# A minibinder for the ElaA protein

The target was the ElaA protein from Halolactibacillus, possibly just one domain of it. Its site combined an exposed strand edge with neighboring loops, mixing acidic, aromatic and nonpolar side chains.

Target sequence: MSWHVKTFQDLSPHKWYEIAKLRSDVFIVEQTSAYHEFDDLDQQSLHLYYEDEGKVVSYCRIIPEGYVYSEATISRVIVKKSHRKTGLGKQLLKRAVEVASEADTKSIQIQAEQYLTEFYQGFGFEVISEPYLDCDIYHVDMIRRRKDVSSQTI

Starting binder, 86 residues: MSLLERARRHLRPGMPRLPLPRGLAELIERRRDYLRTDGDLRAFSREVMRLFPDIRRVKIFQDSRGNIAFVFYVRDGPMLAGIERQ

Modelled complex:
């Protein structure tokens, strides 16, 4: 059982296929009105996932600054139903934030489903928008601001 | 932040903004006086995706004055539209 952070280049073809299949099952099959799930951002992203017995059971995508927002972003957040209520979702977000923020030197902006606002607030995200609909589900934009580091001593 | 500015933050950087198809513009006009409640907006989102199969995602933004901004996503880029209220 282990956590992995891979660039797109470092994913093997069969690992990428497994991730793509998992994302399709969650975001296309379960969402009857999905947009293009594969949006050409995966190639520039870090892929964070947890394996249990060789299977991906938790996953998210971390997109660097400048591709979607000025800030980094986290998207495609998945915890398989079989592994929910085990704390894996919190572990996923803790690791995702650590990776995306680069030790709090970078801000992170996300689109959050409104019902998950309190969950993301637990990782330092704050709401920065009014609610809006995205394909039948209300979302808010949230930001986790980088730490202010003033280094004027040298 | 203005409603338009909020919606523009959801456009992909570097992608061209596409013109609104006439049929979609006409649908928005036919629905403008009926898009008041959360239920109306949800139903409209589903109607758009049913009638315009190339539209894969709809985002709807509303301000306190009842103005509406739409972002519609297709393969070649997003489309932006709106309803202004008195």
């Amino acid at each position: 059982m282990s956590w992995h952070v891979k660039t797109f280049q470092d994913l093997s073809p069969h690992k990428w296929y497994e991730i793509a299949k998992l994302r399709s099952d969650v975001f296309i099959v379960e969402q009857t009105s999905a947009y293009h799930e594969f949006d050409d951002l995966d190639q520039q992203s870090l892929h964070l996932y947890y394996e249990d017995e060789g299977k991906v059971v938790s996953y998210c995508r971390i997109i660097p600054e400048g591709y979607v927002y000025s800030e980094a972003t986290i998207s495609r957040v998945i915890v398989k139903k079989s592994h929910r209520k085990t704390g894996l979702g919190k572990q996923l977000l803790k690791r995702a934030v650590e990776v995306a923020s680069e030790a709090d030197t970078k801000s992170i902006q996300i689109q959050a489903e409104q019902y998950l606002t309190e969950f993301y607030q637990g990782f330092g995200f704050e709401v920065i928008s009014e609610p809006y609909l995205d394909c039948d589900i209300y979302h808010v934009d949230m930001i986790r601001r980088r730490k202010d580091v003033s280094s004027q001593t040298i | 932040m203005s409603l338009l500015e909020r919606a523009r933050r959801h456009l992909r950087p570097g992608m061209p903004r596409l013109p609104l198809p006439r049929g979609l513009a006409e649908l928005i006009e036919r629905r403008r006086d009926y898009l008041r409640t959360d239920g109306d907006l949800r139903a409209f989102s589903r109607e758009v995706m049913r009638l315009f199969p190339d539209i894969r995602r709809v985002k709807i933004f509303q301000d306190s004055r009842g103005n509406i901004a739409f972002v519609f996503y297709v393969r070649d880029g997003p489309m932006l539209a709106g309803i202004e209220r008195q």

All structures and binding outcomes here were computer predictions, not measurements. Target residues are labelled as such, and all others belong to the binder.

The binder's first strand began paired with the target backbone, V58 with target C135 and I60 with target L133. Along it, R57 formed a salt bridge with target D134, K59 hydrogen-bonded to target Q111, and F61 rested against target Y132. The first and third helices supplied flanking contacts. Each step mutated the best design so far, called the parent sequence.

## Step 1: R42K + V58I + G82F

These mutations rendered the binder more potent in prediction and were carried forward. In the third helix, K42 kept arginine's contacts with target L133 and D136 but no longer lay against target Y138. I58 lost valine's steady backbone bond to target C135, and F82, in the third strand, made no lasting contact. R6 gained a hydrogen bond to the backbone of target P131, but the contacts offered no clear explanation overall.

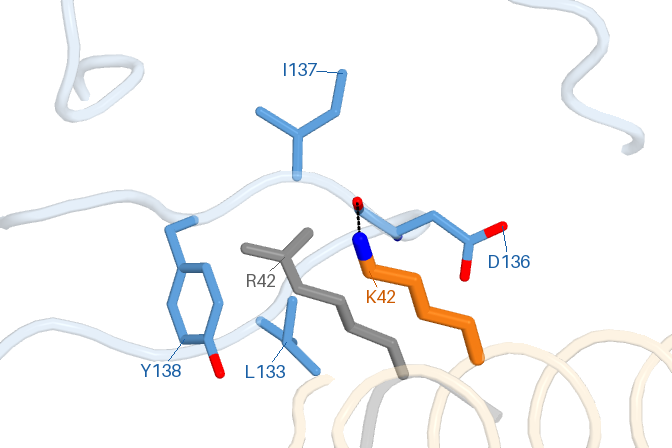
R42K near target L133, D136 and Y138, with the old side chain gray, the new one orange and target residues blue. Only one of the repeated predictions is pictured each time, with dashes for its possible hydrogen bonds; the description keeps to bonds found in a majority of the models.

## Step 2: D33P + R56E + Q62R

With these in place, the binder roughly matched the parent sequence in predicted binding, and they were not kept. E56, in the first strand, still lay against target H36 and added a backbone bond to it, without evident net benefit. Positions 33, in the second helix, and 62, in the first strand, had no steady contact before or after.

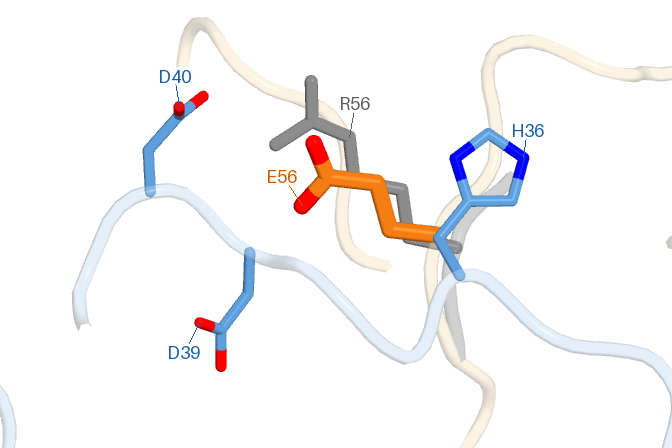
R56E near target H36, D39 and D40.

## Step 3: P16R + L51R + R56E + Y73R

Calculations indicated that this set favored complex formation, and it became the parent sequence. E56 again bonded to the backbone of target H36. R73, in the second strand, grazed target H36 and D39, where tyrosine had made no steady contact, and R12 settled against target L41. Loop residue R16 and helix residue R51 stayed off the interface. The added arginines may have suited the acidic site, though no mutation was isolated.

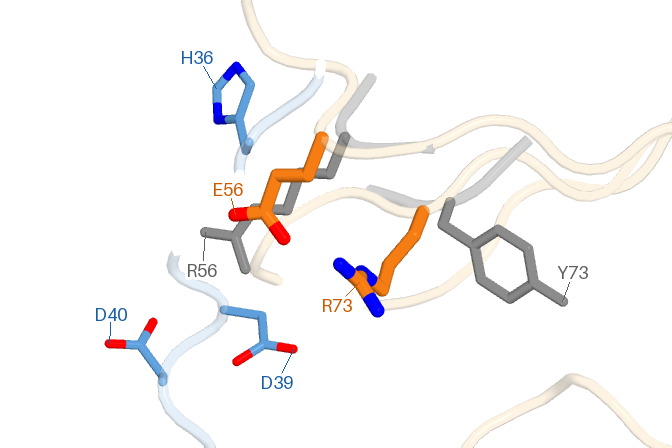
R56E + Y73R near target H36, D39 and D40.

## Step 4: R57M + I58V + F61L + R73Q

These mutations severely undermined the predicted interaction and were dropped. No reliable binding pose emerged, so the new contacts were unknown. Methionine could not reproduce the R57 salt bridge with target D134, and leucine offered target Y132 no aromatic ring. Either might have mattered, as might the smaller V58 or uncharged Q73.

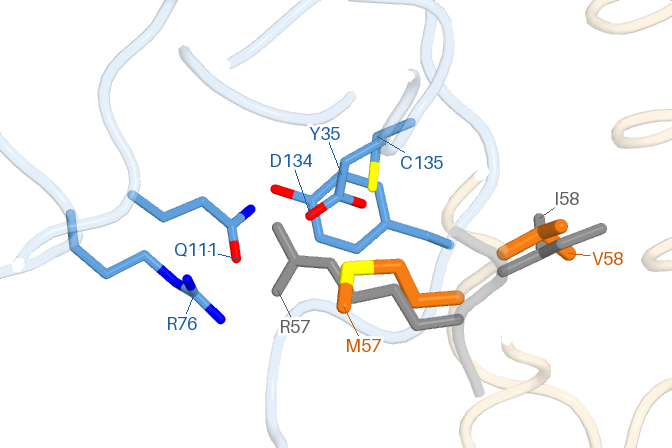
R57M + I58V, laid onto the parent's pose, near target Y35, D134 and C135.

## Step 5: P13L + D38A + F61I

This variant was predicted to lose much of its affinity and was discarded. Loop residue 13 shifted from target V68 to target G66 and Y69. In the third helix, A38 still touched target Y138 but lacked aspartate's hydrogen bond, while I61 only brushed target Y132. R6 and H10 also lost hydrogen bonds, suggesting a broadly loosened interface.

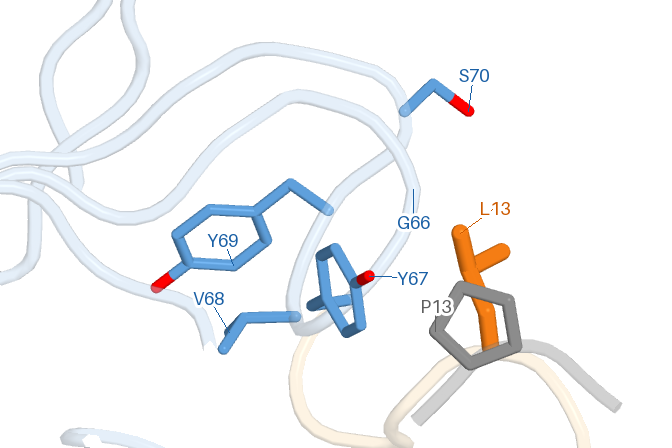
P13L beside target G66, V68 and Y69.

## Step 6: P13N + R57Y

This pair rendered the binder far less potent in prediction and was rejected. The variant could not be placed on the target with confidence. Asparagine was more flexible and polar than the proline against target V68, and tyrosine lacked the charge to pair with target D134, so either could have been responsible.

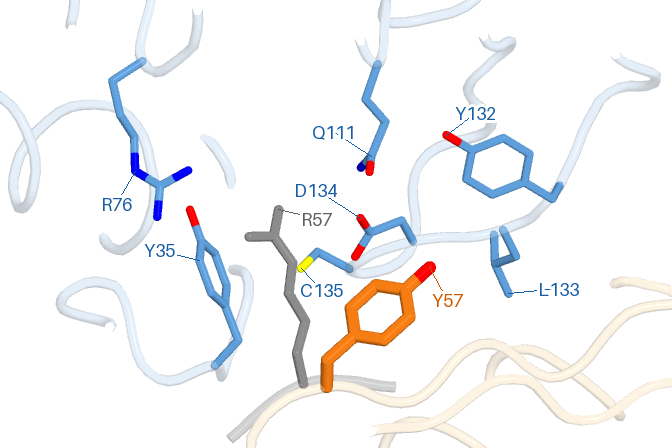
R57Y, laid onto the parent's pose, near target Y35, R76 and D134.

## Step 7: K59R + I60V + R73L

With these in place, the binder fell far below the parent sequence in predicted binding, so they were abandoned. R59 traded lysine's hydrogen bond to target Q111 for a salt bridge with target D134 and contact with target Y132. V60 kept its backbone bond to target L133 but lost the packing, and L73 made no steady contact. A new salt bridge thus did not guarantee a better design.

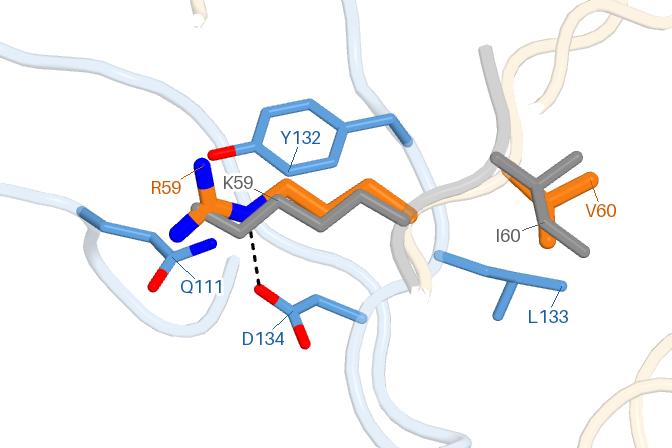
K59R + I60V near target Q111, Y132, L133 and D134.

## Step 8: P13V + D38N + R46K

Calculations indicated that these strongly disfavored complex formation, and the parent sequence stood. V13 lost contact with target V68, and N38 with target Y138. In the third helix, K46 touched target D136 without arginine's salt bridge. Though chemically modest, each substitution gave up an interaction, and the costs may have added up.

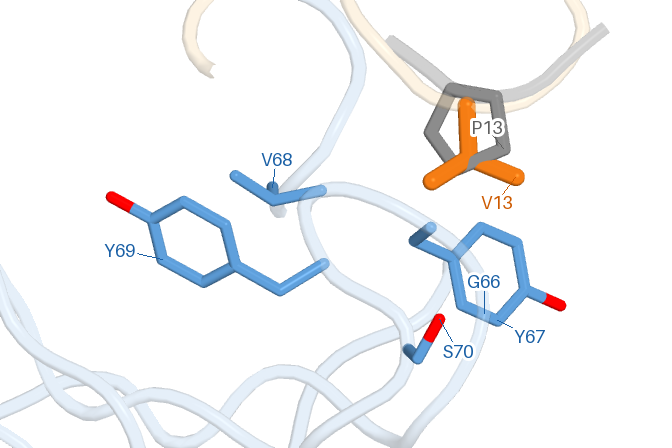
P13V near target G66, V68 and Y69.

## Step 9: D33P + P78A

This pair reinforced the predicted interaction and was adopted. Neither position, in the second helix and third strand respectively, had steady target contact before or after. The effect may have been indirect, perhaps through the binder's fold, since alanine restored a backbone NH at position 78.

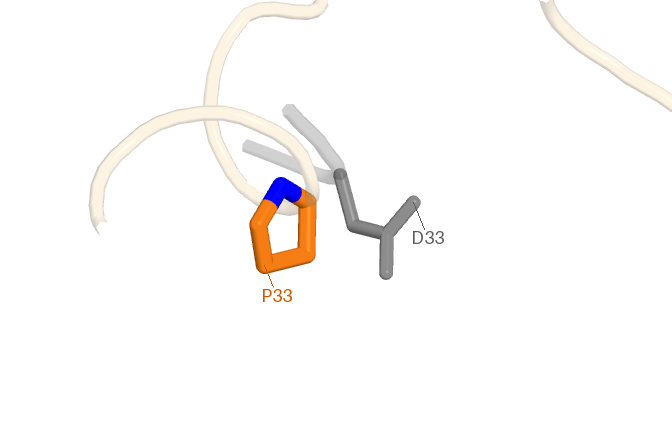
D33P, with no target residue close enough to be drawn.

## Step 10: R17L + Q62R + V71F

This variant was predicted to gain affinity and became the parent sequence. R62 just reached target Y138, while L17 in a loop and F71 in the second strand made no steady contact. Elsewhere, R57 gained a hydrogen bond to the backbone of target H36 and contact with target C135, and I58 packed against target Y35. K42 and S45 lost contacts, but the first strand appeared better seated.

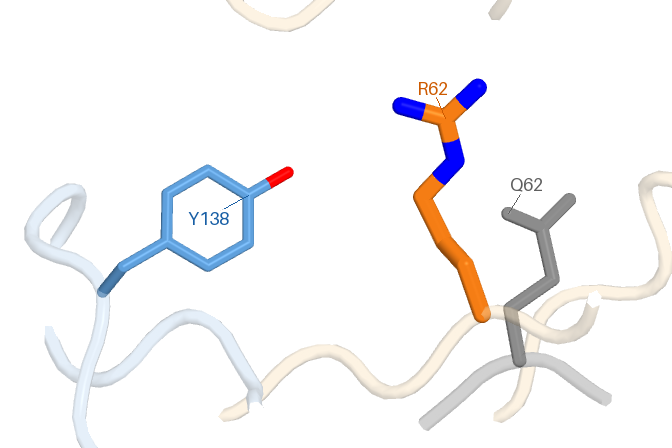
Q62R beside target Y138.

## Step 11: K42R + R57N

These mutations rendered the binder less potent in prediction and were not retained. R42 added a hydrogen bond to the backbone of target D136. N57, shorter and uncharged, hydrogen-bonded to target D134 but gave up the salt bridge and the contacts with target H36 and C135. K59 swapped target Q111 for target D134's charge, and R12 lost its salt bridge with target D39. Losing arginine's reach and charge at 57 was a plausible cause.

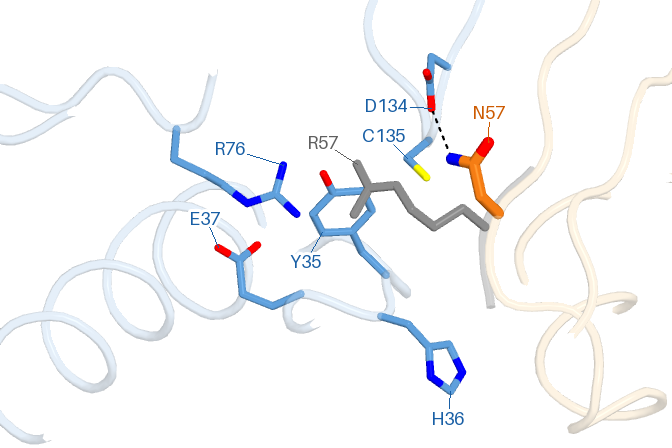
R57N near target H36, D134 and C135.

## Step 12: K42E + I60T + R73V

With these in place, the binder badly underperformed the parent sequence in the calculations, and they were dropped. E42 put a negative charge beside target D136. T60 preserved isoleucine's contacts with target L133, though with a more polar side chain, and V73 no longer grazed target D39. R12, R57 and I58 also lost interactions with target D39, H36 and Y35, so the damage could not be assigned to one mutation.

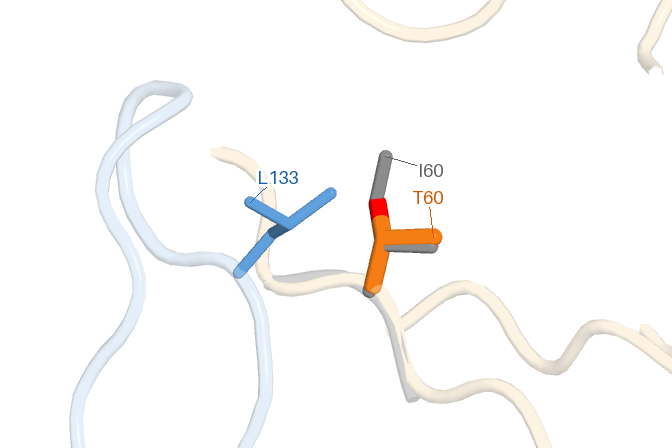
I60T beside target L133.

## Step 13: K42W + P53A + I58T + R73G

Calculations indicated that this set strongly disfavored complex formation, and it was discarded. W42 hydrogen-bonded to target D136, and loop residue A53 brushed target H36 as proline had. T58 lost both the packing against target Y35 and the backbone bond to target C135, while G73 made no steady contact. Threonine was perhaps too small and polar for its position.

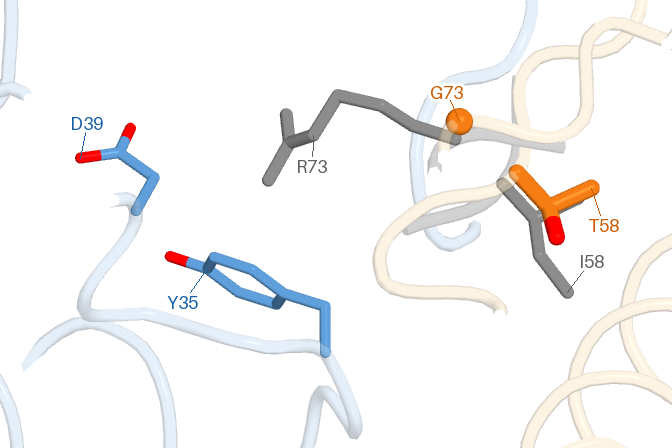
I58T + R73G near target Y35 and D39.

## Step 14: R12K + P13Q + K42A + S45A

These mutations greatly undermined the modelled interaction and were rejected. No trustworthy pose was available to explain why. In the parent sequence, R12 and P13 had both rested on target V68, with R12 also pairing with target D39, while K42 and S45 lay near target D136. The outcome fitted the earlier losses when P13 was replaced.

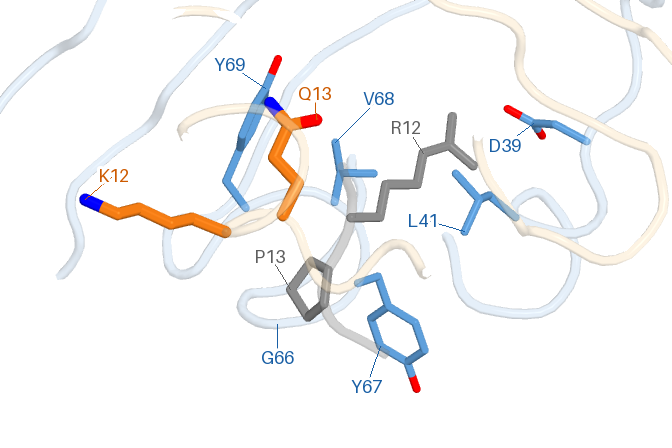
R12K + P13Q, laid onto the parent's pose, near target D39 and V68.

## Step 15: E56Q + I60V

This variant was expected to keep about the same affinity, so the parent sequence remained. Q56 and V60 preserved their packing and backbone bonds with target H36 and L133, respectively. Backbone pairing could presumably tolerate these similar side chains, which suggested that I60V was not the main problem in step 7.

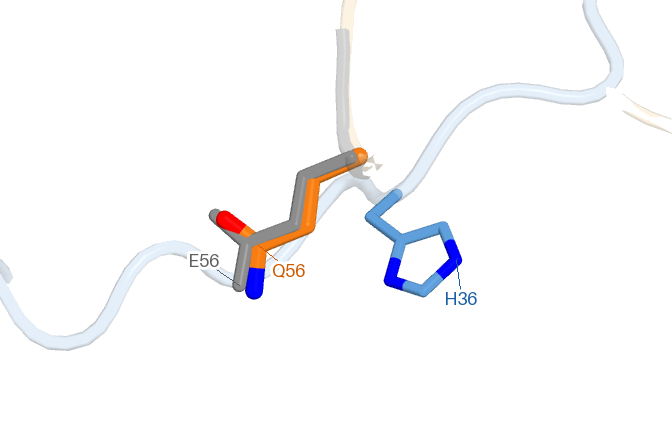
E56Q beside target H36.

## Step 16: H10Y + K42I + K59P

These mutations rendered the binder less potent in prediction and were set aside. Y10, in the first helix, retained histidine's contacts with target Y132 and D141, and I42 still touched target D136. P59 lost the hydrogen bond to target Q111, and its ring may have distorted the strand, since E56 lost its backbone bond to target H36. R12 and P13 also lost contacts.

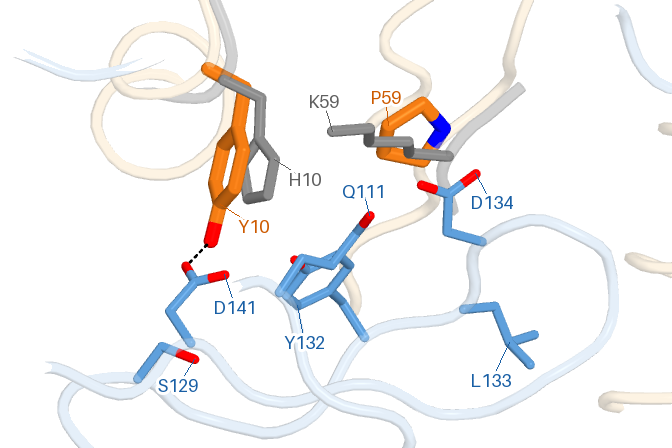
H10Y + K59P near target Q111, Y132, D134 and D141.

## Step 17: R6F + E56D + R57G + K59R

With these in place, predicted binding fell far below that of the parent sequence, which was retained. F6, in the first helix, touched target Y132 instead of hydrogen-bonding to the backbone of target E130 and P131. D56 lost its backbone bond to target H36, and G57 gave up all of arginine's interactions. R59 again left target Q111 and paired with target D134, apparently a poor substitute.

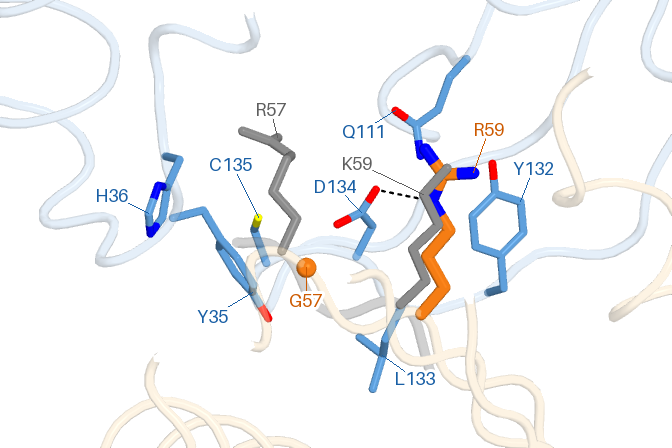
R57G + K59R near target H36, Q111 and D134.

## Step 18: R12S + K42D + R62L

Calculations indicated that these were about neutral toward complex formation, and they were not adopted. S12 exchanged the salt bridge with target D39 for a hydrogen bond to the backbone of target V68, and L62 only skimmed target L133 and Y138. D42 sat beside target D136 despite their like charges, so repulsion there was unlikely to explain step 12 alone.

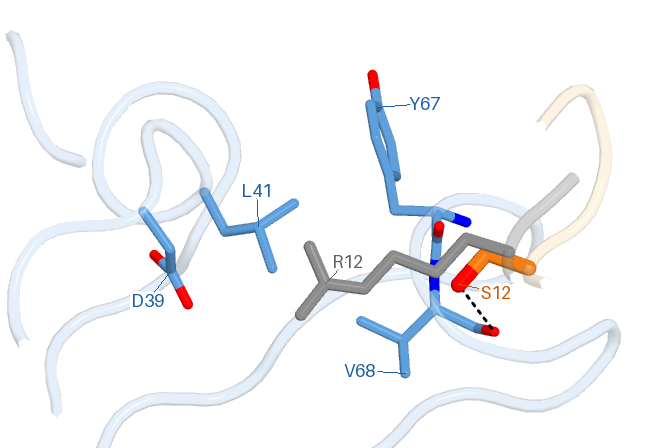
R12S near target D39 and V68.

## The final design

The best design came from step 10 and was predicted to bind far better than the start, with a confidently modelled interface. It carried P16R + R17L + D33P + R42K + L51R + R56E + V58I + Q62R + V71F + Y73R + P78A + G82F, many of them outside the interface.

Final sequence: MSLLERARRHLRPGMRLLPLPRGLAELIERRRPYLRTDGDLKAFSREVMRRFPDIERIKIFRDSRGNIAFFFRVRDGAMLAFIERQ

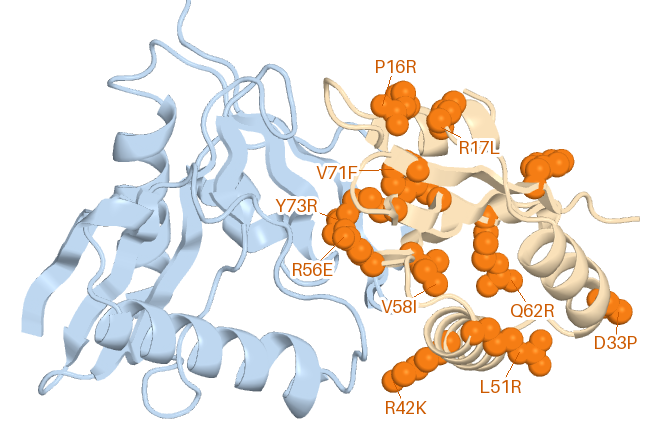
The final complex, with the target pale blue, the binder pale orange and the mutated side chains as orange spheres.

## What this target wants from a binder

The predictions favored a strand with backbone bonds from positions 56, 58 and 60 to target H36, C135 and L133. Along it, they preferred a long, positive R57 for target D134, a nonpolar I58 against target Y35, K59 for target Q111, and an aromatic F61 against target Y132. On the flanks, favored designs kept P13 against target V68, D38 hydrogen-bonded to target Y138, and R6 and H10 bonded to the backbone of target E130 and to target D141.

Every replacement of P13, D38, R57, K59, F61 or R73 accompanied a predicted loss, even though R73 hardly touched the target. None was tested alone, so these were cautions rather than proven requirements, as were proline within the pairing strand and threonine at 58 or 60. The predictions left more room for serine at 12, aspartate at 42, glutamine at 56, valine at 60 and leucine at 62, provided the strand stayed paired with the target.